# Side-chain replacements in a minibinder against a DUF722 protein

The target is a DUF722 domain-containing protein from Lactococcus lactis.

Target sequence: MSDKTDKLIEEYISGILDIKIKYRERELSLEGNNLSKDTILQMLKIRKDLFDDLMNMIKGQPIERIIISRFLYHLTWLEVGERLCLEESTARKKYYQFKKIVNEIFKKI

Starting binder sequence: VEPIDVIIELLEGLVDLIPKLIRKRKRRRAAADDDDDDDDDDDEAALAKIKSELRKLESGDYGSDDELIAAIKKVLRGIRRLLFKLLRREIDD

Co-folded model of the target and the binder:
């Protein structure tokens, strides 16, 4: 769980992306800078919007619970399988299918 | 590389993904012997409009930074709408 795409998913799920956005907003406000013109902030917000769309797309599906279990609760794949009543291999397959979509969306970032 | 160029490259990358999803759906529908292609025409029209708006961004012909940012947000909204419409179909299939 250490490639770029895993890190992007973890950053979103864990709340670190939200923290980065809020920190950048505070930094710009303290400097008196126009938030809407800051490209770094806008890129972070675009990333958040795309992940919000991704999570909305999978809402209510087993992959949603798999992602939350892995990245918010830090369960091992074995524990994910036990918690969700899935074979470990099935949970991994569903995650890799989702990860492929995420990778295609963020390929040029 | 200017930060705005990075955003435009992201938009271009997202736009490039859309034709791939349209072609994949066409191949799947052909394999299923399904001749309902009205959605494909609507998707192609939406893509063409998005590409036209993106070309306007790339031309640099805008009056202010505020107009550029607003135009970027408009293009991104169109891309997100079409992209996730197509991705939902992919998952449902």

All structures and effects on binding here are computed, not measured.

## Mutant 1: L17->D and D66->G

The L17->D and D66->G pair is predicted to hurt binding badly compared with the starting design, our first template. Binder L17, on helix 1, rests against target E104 and I105, while binder D66, on helix 3, only grazes target S36 and K37.

The mutant cannot be placed on the target with confidence. A charge beside the target's I105 could be responsible, as could a helix loosened by glycine, and the pair does not separate the two.

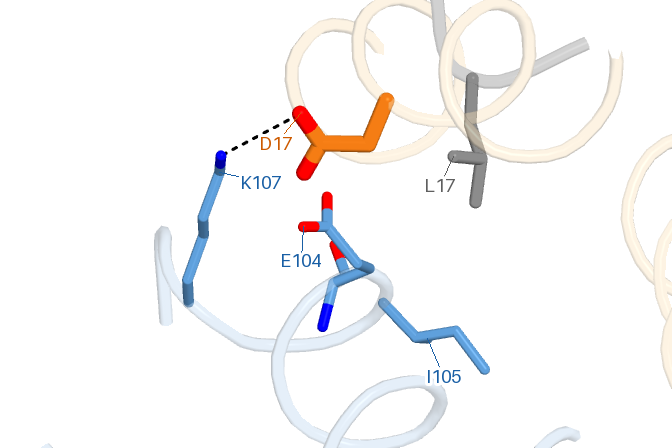
Binder L17->D near target E104, I105 and K107, with the old side chain gray, the new one orange and target residues blue. Throughout, dashed lines are the polar contacts of just the one model drawn; the text follows the consensus of the predictions, so the two can differ.

## Mutant 2: F84->A

The modelled interaction between the target and the F84->A mutant suffers severely. From binder helix 3, the F84 ring reaches target D53, L54, M57 and I105, whereas alanine only brushes M57.

Binder I91 picks up target I58 and binder D92 gains a hydrogen bond to target Q61, while binder R88 loses its packing with target M57. The gains apparently cannot make up for removing a large ring from a mostly hydrophobic patch.

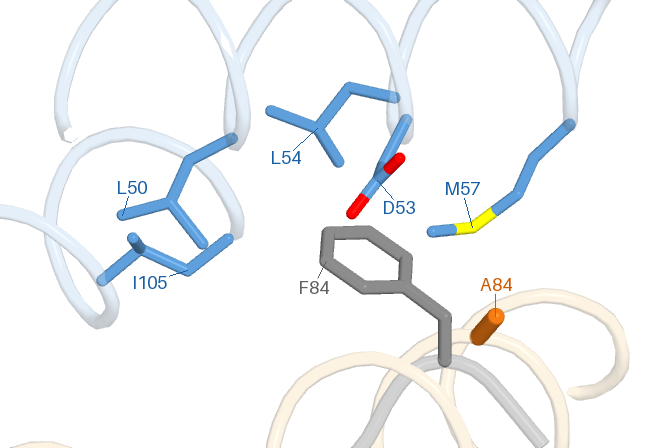
Binder F84->A among target L50, D53, L54, M57 and I105.

## Mutant 3: G13->S

Put simply, G13->S is predicted to make this binder stick to the target more tightly. Glycine on binder helix 1 hardly reaches target K108, and serine settles against it.

The small side chain may fill a gap, and replacing glycine may also steady the helix by limiting backbone freedom. S13 is carried forward in the new template.

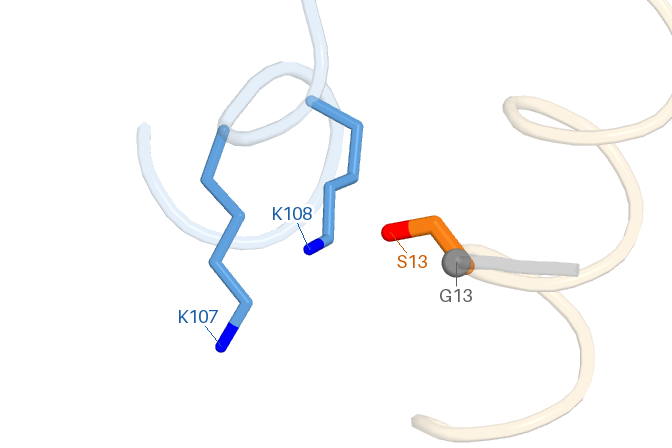
Binder G13->S beside target K107 and K108.

## Mutant 4: L76->K

L76->K against the template, in predicted binding: a large advantage to the template. Binder L76, on helix 3, lies against target I46. Lysine gives that up and forms a salt bridge with target D49.

Contacts on binder helix 1 shift too: V6 gains target T39, I7 trades target T39 and M43 for Q42, and L14 loses target I105. The new charge pair seems a poor exchange for the hydrophobic packing it costs.

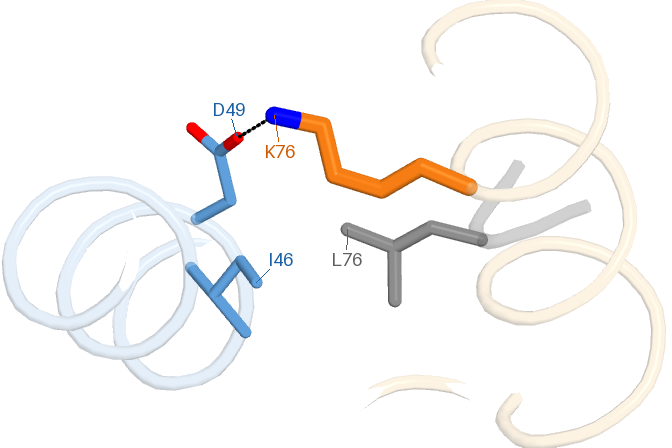
Binder L76->K next to target I46 and D49.

## Mutant 5: P3->T

By prediction, P3->T leaves the binder holding the target about as tightly as before. Binder P3, at the start of helix 1, touches target T39 and hydrogen bonds to it through the backbone. Threonine also touches T39 and hydrogen bonds to it, while binder I69 loses target S36.

One compact residue appears to stand in for another, and the template keeps P3.

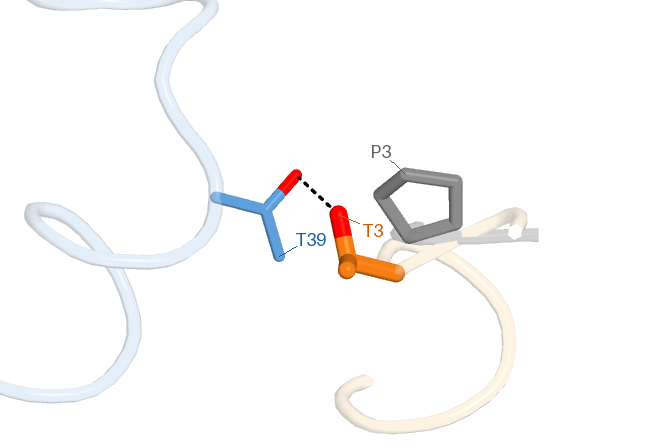
Binder P3->T at target T39.

## Mutant 6: P3->H and R80->Q

The P3->H and R80->Q combination sharply weakens computed binding. Binder H3 still meets target T39 but lacks the backbone hydrogen bond, which binder E2 now makes.

On binder helix 3, R80 forms salt bridges with target D49 and D53. Glutamine instead hydrogen bonds to target D53 and the D49 backbone, and leans on target L50. Neutral hydrogen bonds may be a weak substitute for a positive charge between two acids, though histidine could share the blame.

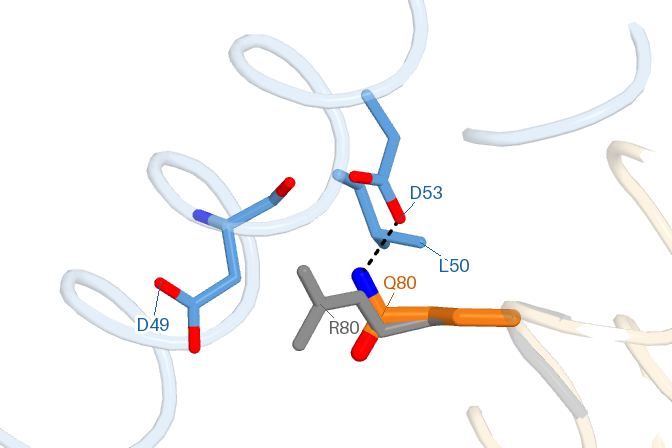
Binder R80->Q facing target D49, L50 and D53.

## Mutant 7: I91->E

With I91->E, the predicted interaction with the target suffers. Binder position 91, near the end of helix 3, contacts target M57 as either isoleucine or glutamate.

Since the partner is unchanged, the cause is probably chemical: a carboxylate prefers water to a methionine side chain, while isoleucine is readily buried against one.

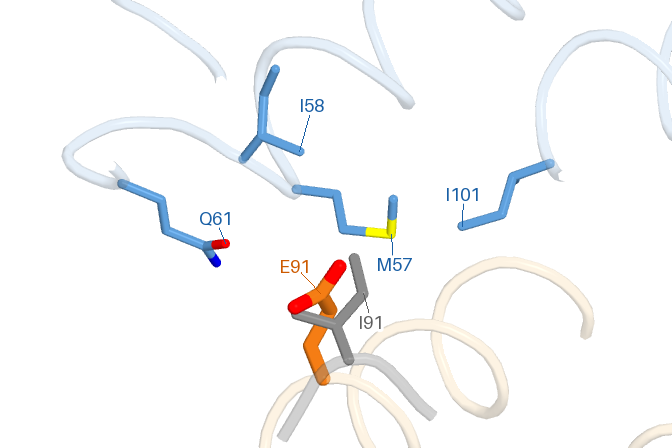
Binder I91->E near target M57, I58, Q61 and I101.

## Mutant 8: L10->M and S13->T

In short, L10->M with S13->T is expected to make the binder stick far less tightly. On binder helix 1, L10 contacts target M43 and I109, and methionine keeps I109 but swaps M43 for I46. Binder T13 sits against target K108, just as serine does.

These modest shifts do not explain so large a drop. Methionine's flexibility or the poorer fit of beta-branched threonine in a helix might contribute.

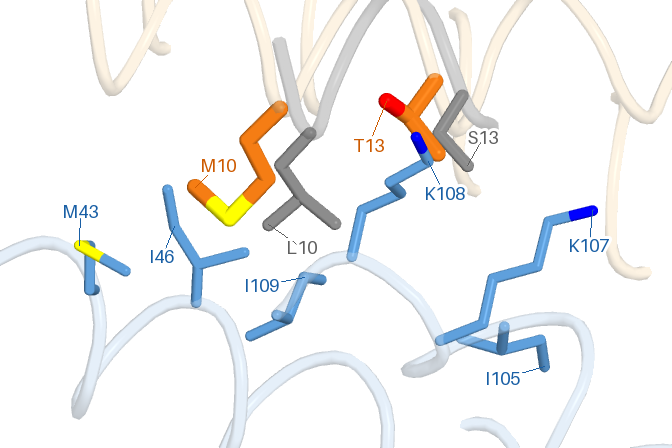
Binder L10->M and S13->T with target M43, I46, K108 and I109.

## Mutant 9: F84->T

F84->T versus the template: modelled binding favors the template by a wide margin. Threonine retains target M57 but loses target D53, L54 and I105. Binder L14 also comes away from target L50, and binder I69 from target S36.

Taken with the alanine result, this suggests that binder position 84 needs enough hydrophobic bulk to span the patch, and that touching M57 alone is insufficient.

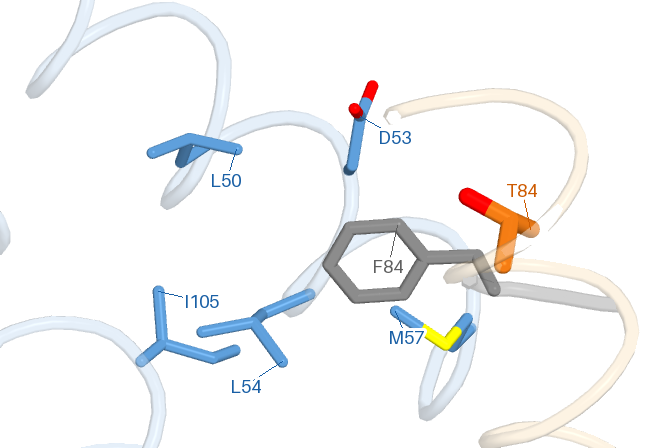
Binder F84->T among target L50, D53, L54, M57 and I105.

## Mutant 10: K20->E and L76->Y

K20->E with L76->Y is predicted to leave the binder holding the target much less tightly. In the template, binder K20 on helix 1 sits near the like-charged target K107, and binder L76 covers target I46. The mutant has no reliable bound arrangement, so its contacts are unknown.

Reversing the charge should in principle ease repulsion, which casts suspicion on a tyrosine hydroxyl in a greasy site. Neither replacement is tested alone, however.

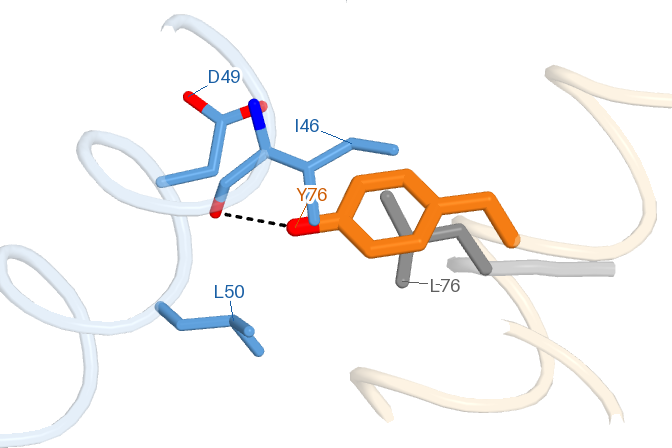
Binder L76->Y near target I46, D49 and L50.

## Mutant 11: D37->G and L76->F

The D37->G and L76->F pair is roughly neutral for predicted binding. Binder position 37, on helix 2, makes no lasting contact with the target either way. Binder F76 keeps target I46 and extends to target D49 and L50.

There seems to be room for a nonpolar ring here, but the wider contact brings no net gain in this pair. Neither replacement is kept.

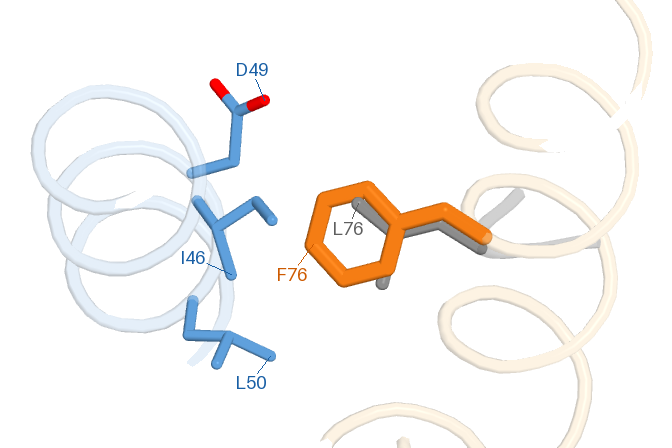
Binder L76->F beside target I46, D49 and L50.

## Mutant 12: D65->W and R80->P

The computed interaction between the target and the D65->W, R80->P mutant suffers greatly. Both original residues make salt bridges from binder helix 3: D65 to target K37, and R80 to target D49 and D53. No trustworthy complex emerges for the mutant.

Both charges are gone, and proline, which lacks a backbone amide hydrogen, is likely to distort the helix. Any of these could contribute.

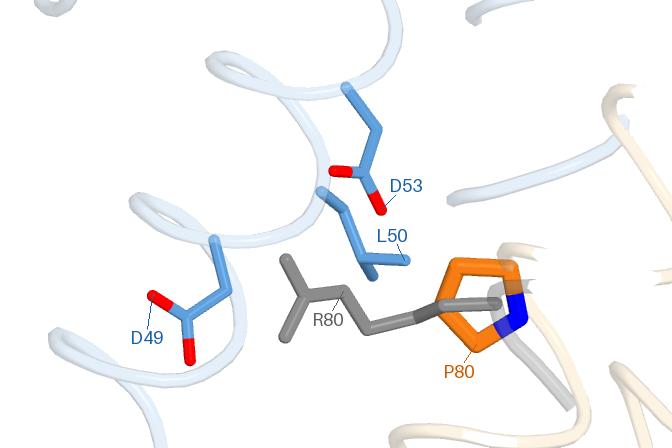
Binder R80->P, laid onto the template's pose, near target D49, L50 and D53.

## Mutant 13: D66->E and R80->K

Put simply, D66->E with R80->K makes the modelled binder stick less tightly. Binder position 66 loses its faint touch on target S36. Binder K80 preserves the salt bridges to target D49 and D53 and also lies along target L50.

The contacts offer no clear cause. Arginine's broad guanidinium group may engage two carboxylates better than lysine's single amine, but an effect of binder E66 cannot be excluded.

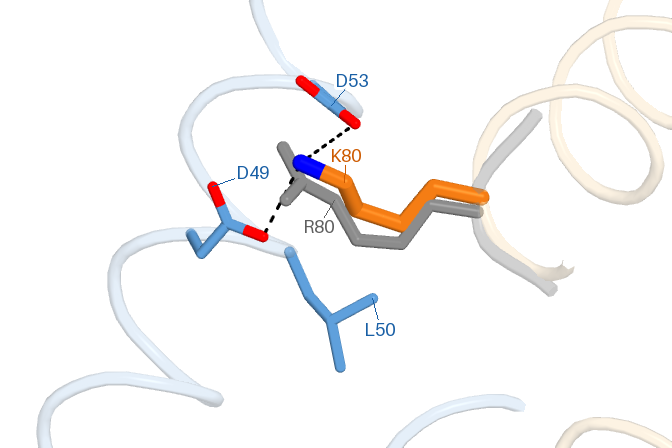
Binder R80->K facing target D49, L50 and D53.

## Mutant 14: S13->A and L17->V

Between the S13->A, L17->V mutant and the template, predicted binding strongly favors the template. Binder A13 maintains the contact with target K108. At binder position 17, valine loses leucine's contact with target I105 and only skims target E104.

The shorter reach of valine is the more visible explanation, and it fits the poor result of the pair containing L17->D. In both cases a second replacement clouds the attribution.

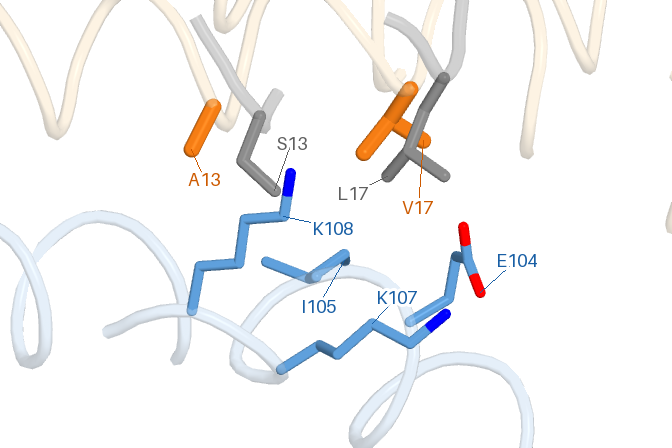
Binder S13->A and L17->V with target E104, I105, K107 and K108.

## Mutant 15: D66->S and R88->T

D66->S with R88->T is expected to leave the binder attached less tightly. Both sit on binder helix 3, at the fringe of the interface. Position 66 shifts its glancing contact from target S36 to K37. Binder R88 brushes target N56 and M57, and threonine brushes only M57.

Binder I69 gains target Q42, so lost contact hardly accounts for the result. Threonine's lower helix propensity than arginine is one possibility.

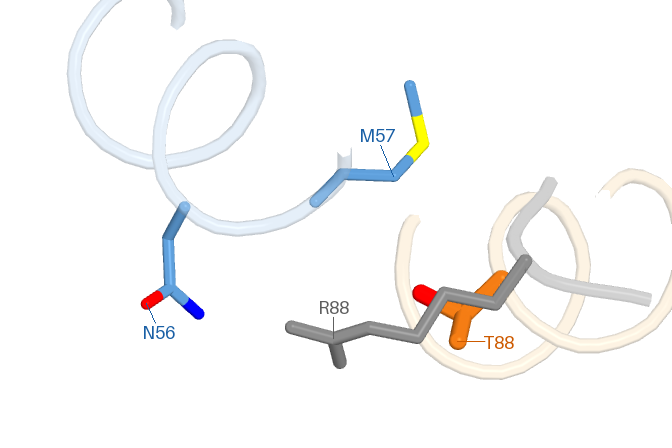
Binder R88->T near target N56 and M57.

## Mutant 16: V6->I and K20->Y

The V6->I and K20->Y replacements hurt predicted binding severely. On binder helix 1, V6 fits against target M43, yet the larger isoleucine scarcely meets it. Binder Y20 removes the like-charge pairing with target K107 but finds no stable partner.

Isoleucine may fit poorly, though the size of the loss is unexplained. Neither pair that removes binder K20 helps, so an apparent repulsion is not necessarily an easy fix.

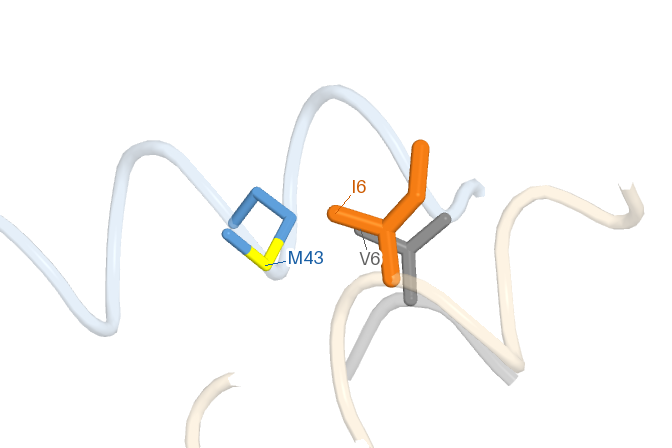
Binder V6->I beside target M43.

## Mutant 17: P3->L

The target's modelled interaction with the P3->L mutant suffers. Leucine spreads over target K37, T39 and Q42 but lacks the backbone hydrogen bond to T39. Binder V6 gains target T39, while binder I7 loses target T39 and M43, and binder I69 loses target S36.

Unlike compact threonine, leucine seems to win its contacts at the expense of others nearby.

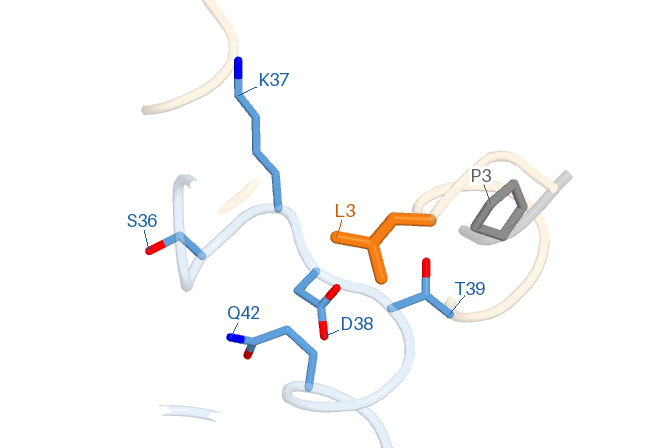
Binder P3->L near target S36, K37, D38, T39 and Q42.

## Mutant 18: L10->F and I69->L

In plain terms, L10->F with I69->L is predicted to make the binder stick more tightly. Binder F10 keeps target M43 and I109 and adds target I46, L50 and F106. On binder helix 3, position 69 moves from target S36 to Q42. Binder K20 also no longer sits close to target K107.

The ring plausibly fills a hydrophobic hollow that leucine only partly occupies, although the gain belongs to the pair. Both replacements enter the template.

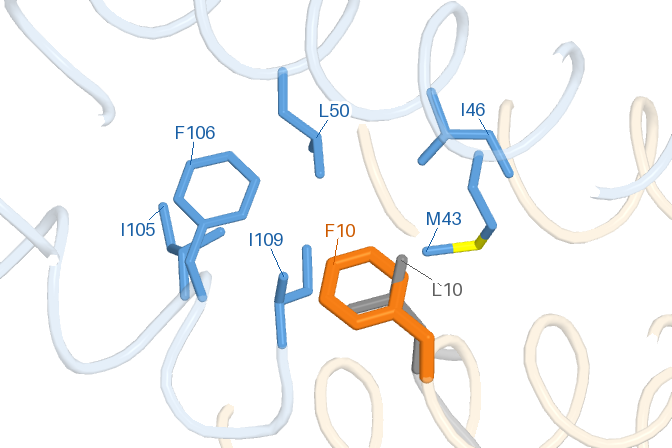
Binder L10->F among target M43, I46, L50, I105, F106 and I109.

## Mutant 19: P3->T and I91->Q

P3->T with I91->Q against the updated template, in computed binding: about a tie. Binder P3 now only grazes target T39, whereas threonine rests on it and adds hydrogen bonding. Binder Q91 keeps target M57 and gains a hydrogen bond to target Q61.

Neutral glutamine may suit this spot better than glutamate, unless the two replacements offset each other. The added hydrogen bonds give no net benefit, and the template stays as it is.

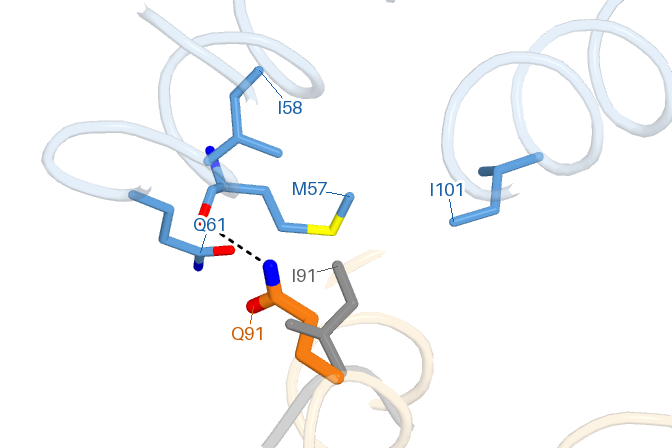
Binder I91->Q near target M57, I58, Q61 and I101.

## The final design and what the target wants

The best design is mutant 18, which carries G13->S, L10->F and I69->L and is predicted to bind far better than the start.

Final binder sequence: VEPIDVIIEFLESLVDLIPKLIRKRKRRRAAADDDDDDDDDDDEAALAKIKSELRKLESGDYGSDDELLAAIKKVLRGIRRLLFKLLRREIDD

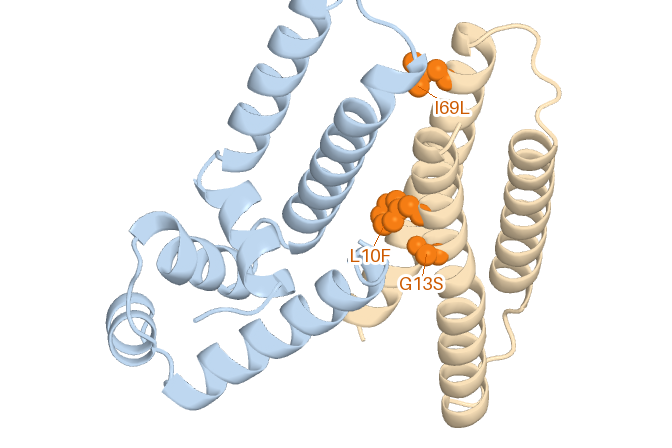
The final complex, with the target pale blue, the binder pale orange and the side chains from L10->F, G13->S and I69->L as orange spheres.

The predictions favor a hydrophobic face built from binder helices 1 and 3, with an aromatic ring on each. Binder F10 sits among target M43, I46, L50, F106 and I109, and binder F84 spans target D53, L54, M57 and I105. Aliphatic binder residues I7, L14, L17, L69, L76, L87 and I91 complete the surface, with phenylalanine apparently tolerated at 76. Single replacements give the clearest support for bulk at 84 and for avoiding lysine at 76 and glutamate at 91.

Around that face, the predictions favor arginine at binder position 80, opposite target D49 and D53, although every replacement there comes paired with another. They also favor serine over glycine at binder position 13, against target K108, and a compact proline or threonine at binder position 3, beside target T39.

They disfavor shrinking the hydrophobic anchors, putting charge against nonpolar target residues and, probably, placing proline mid-helix. An extra salt bridge or hydrogen bond does not by itself improve predicted binding, so check what packing a replacement gives up to make it.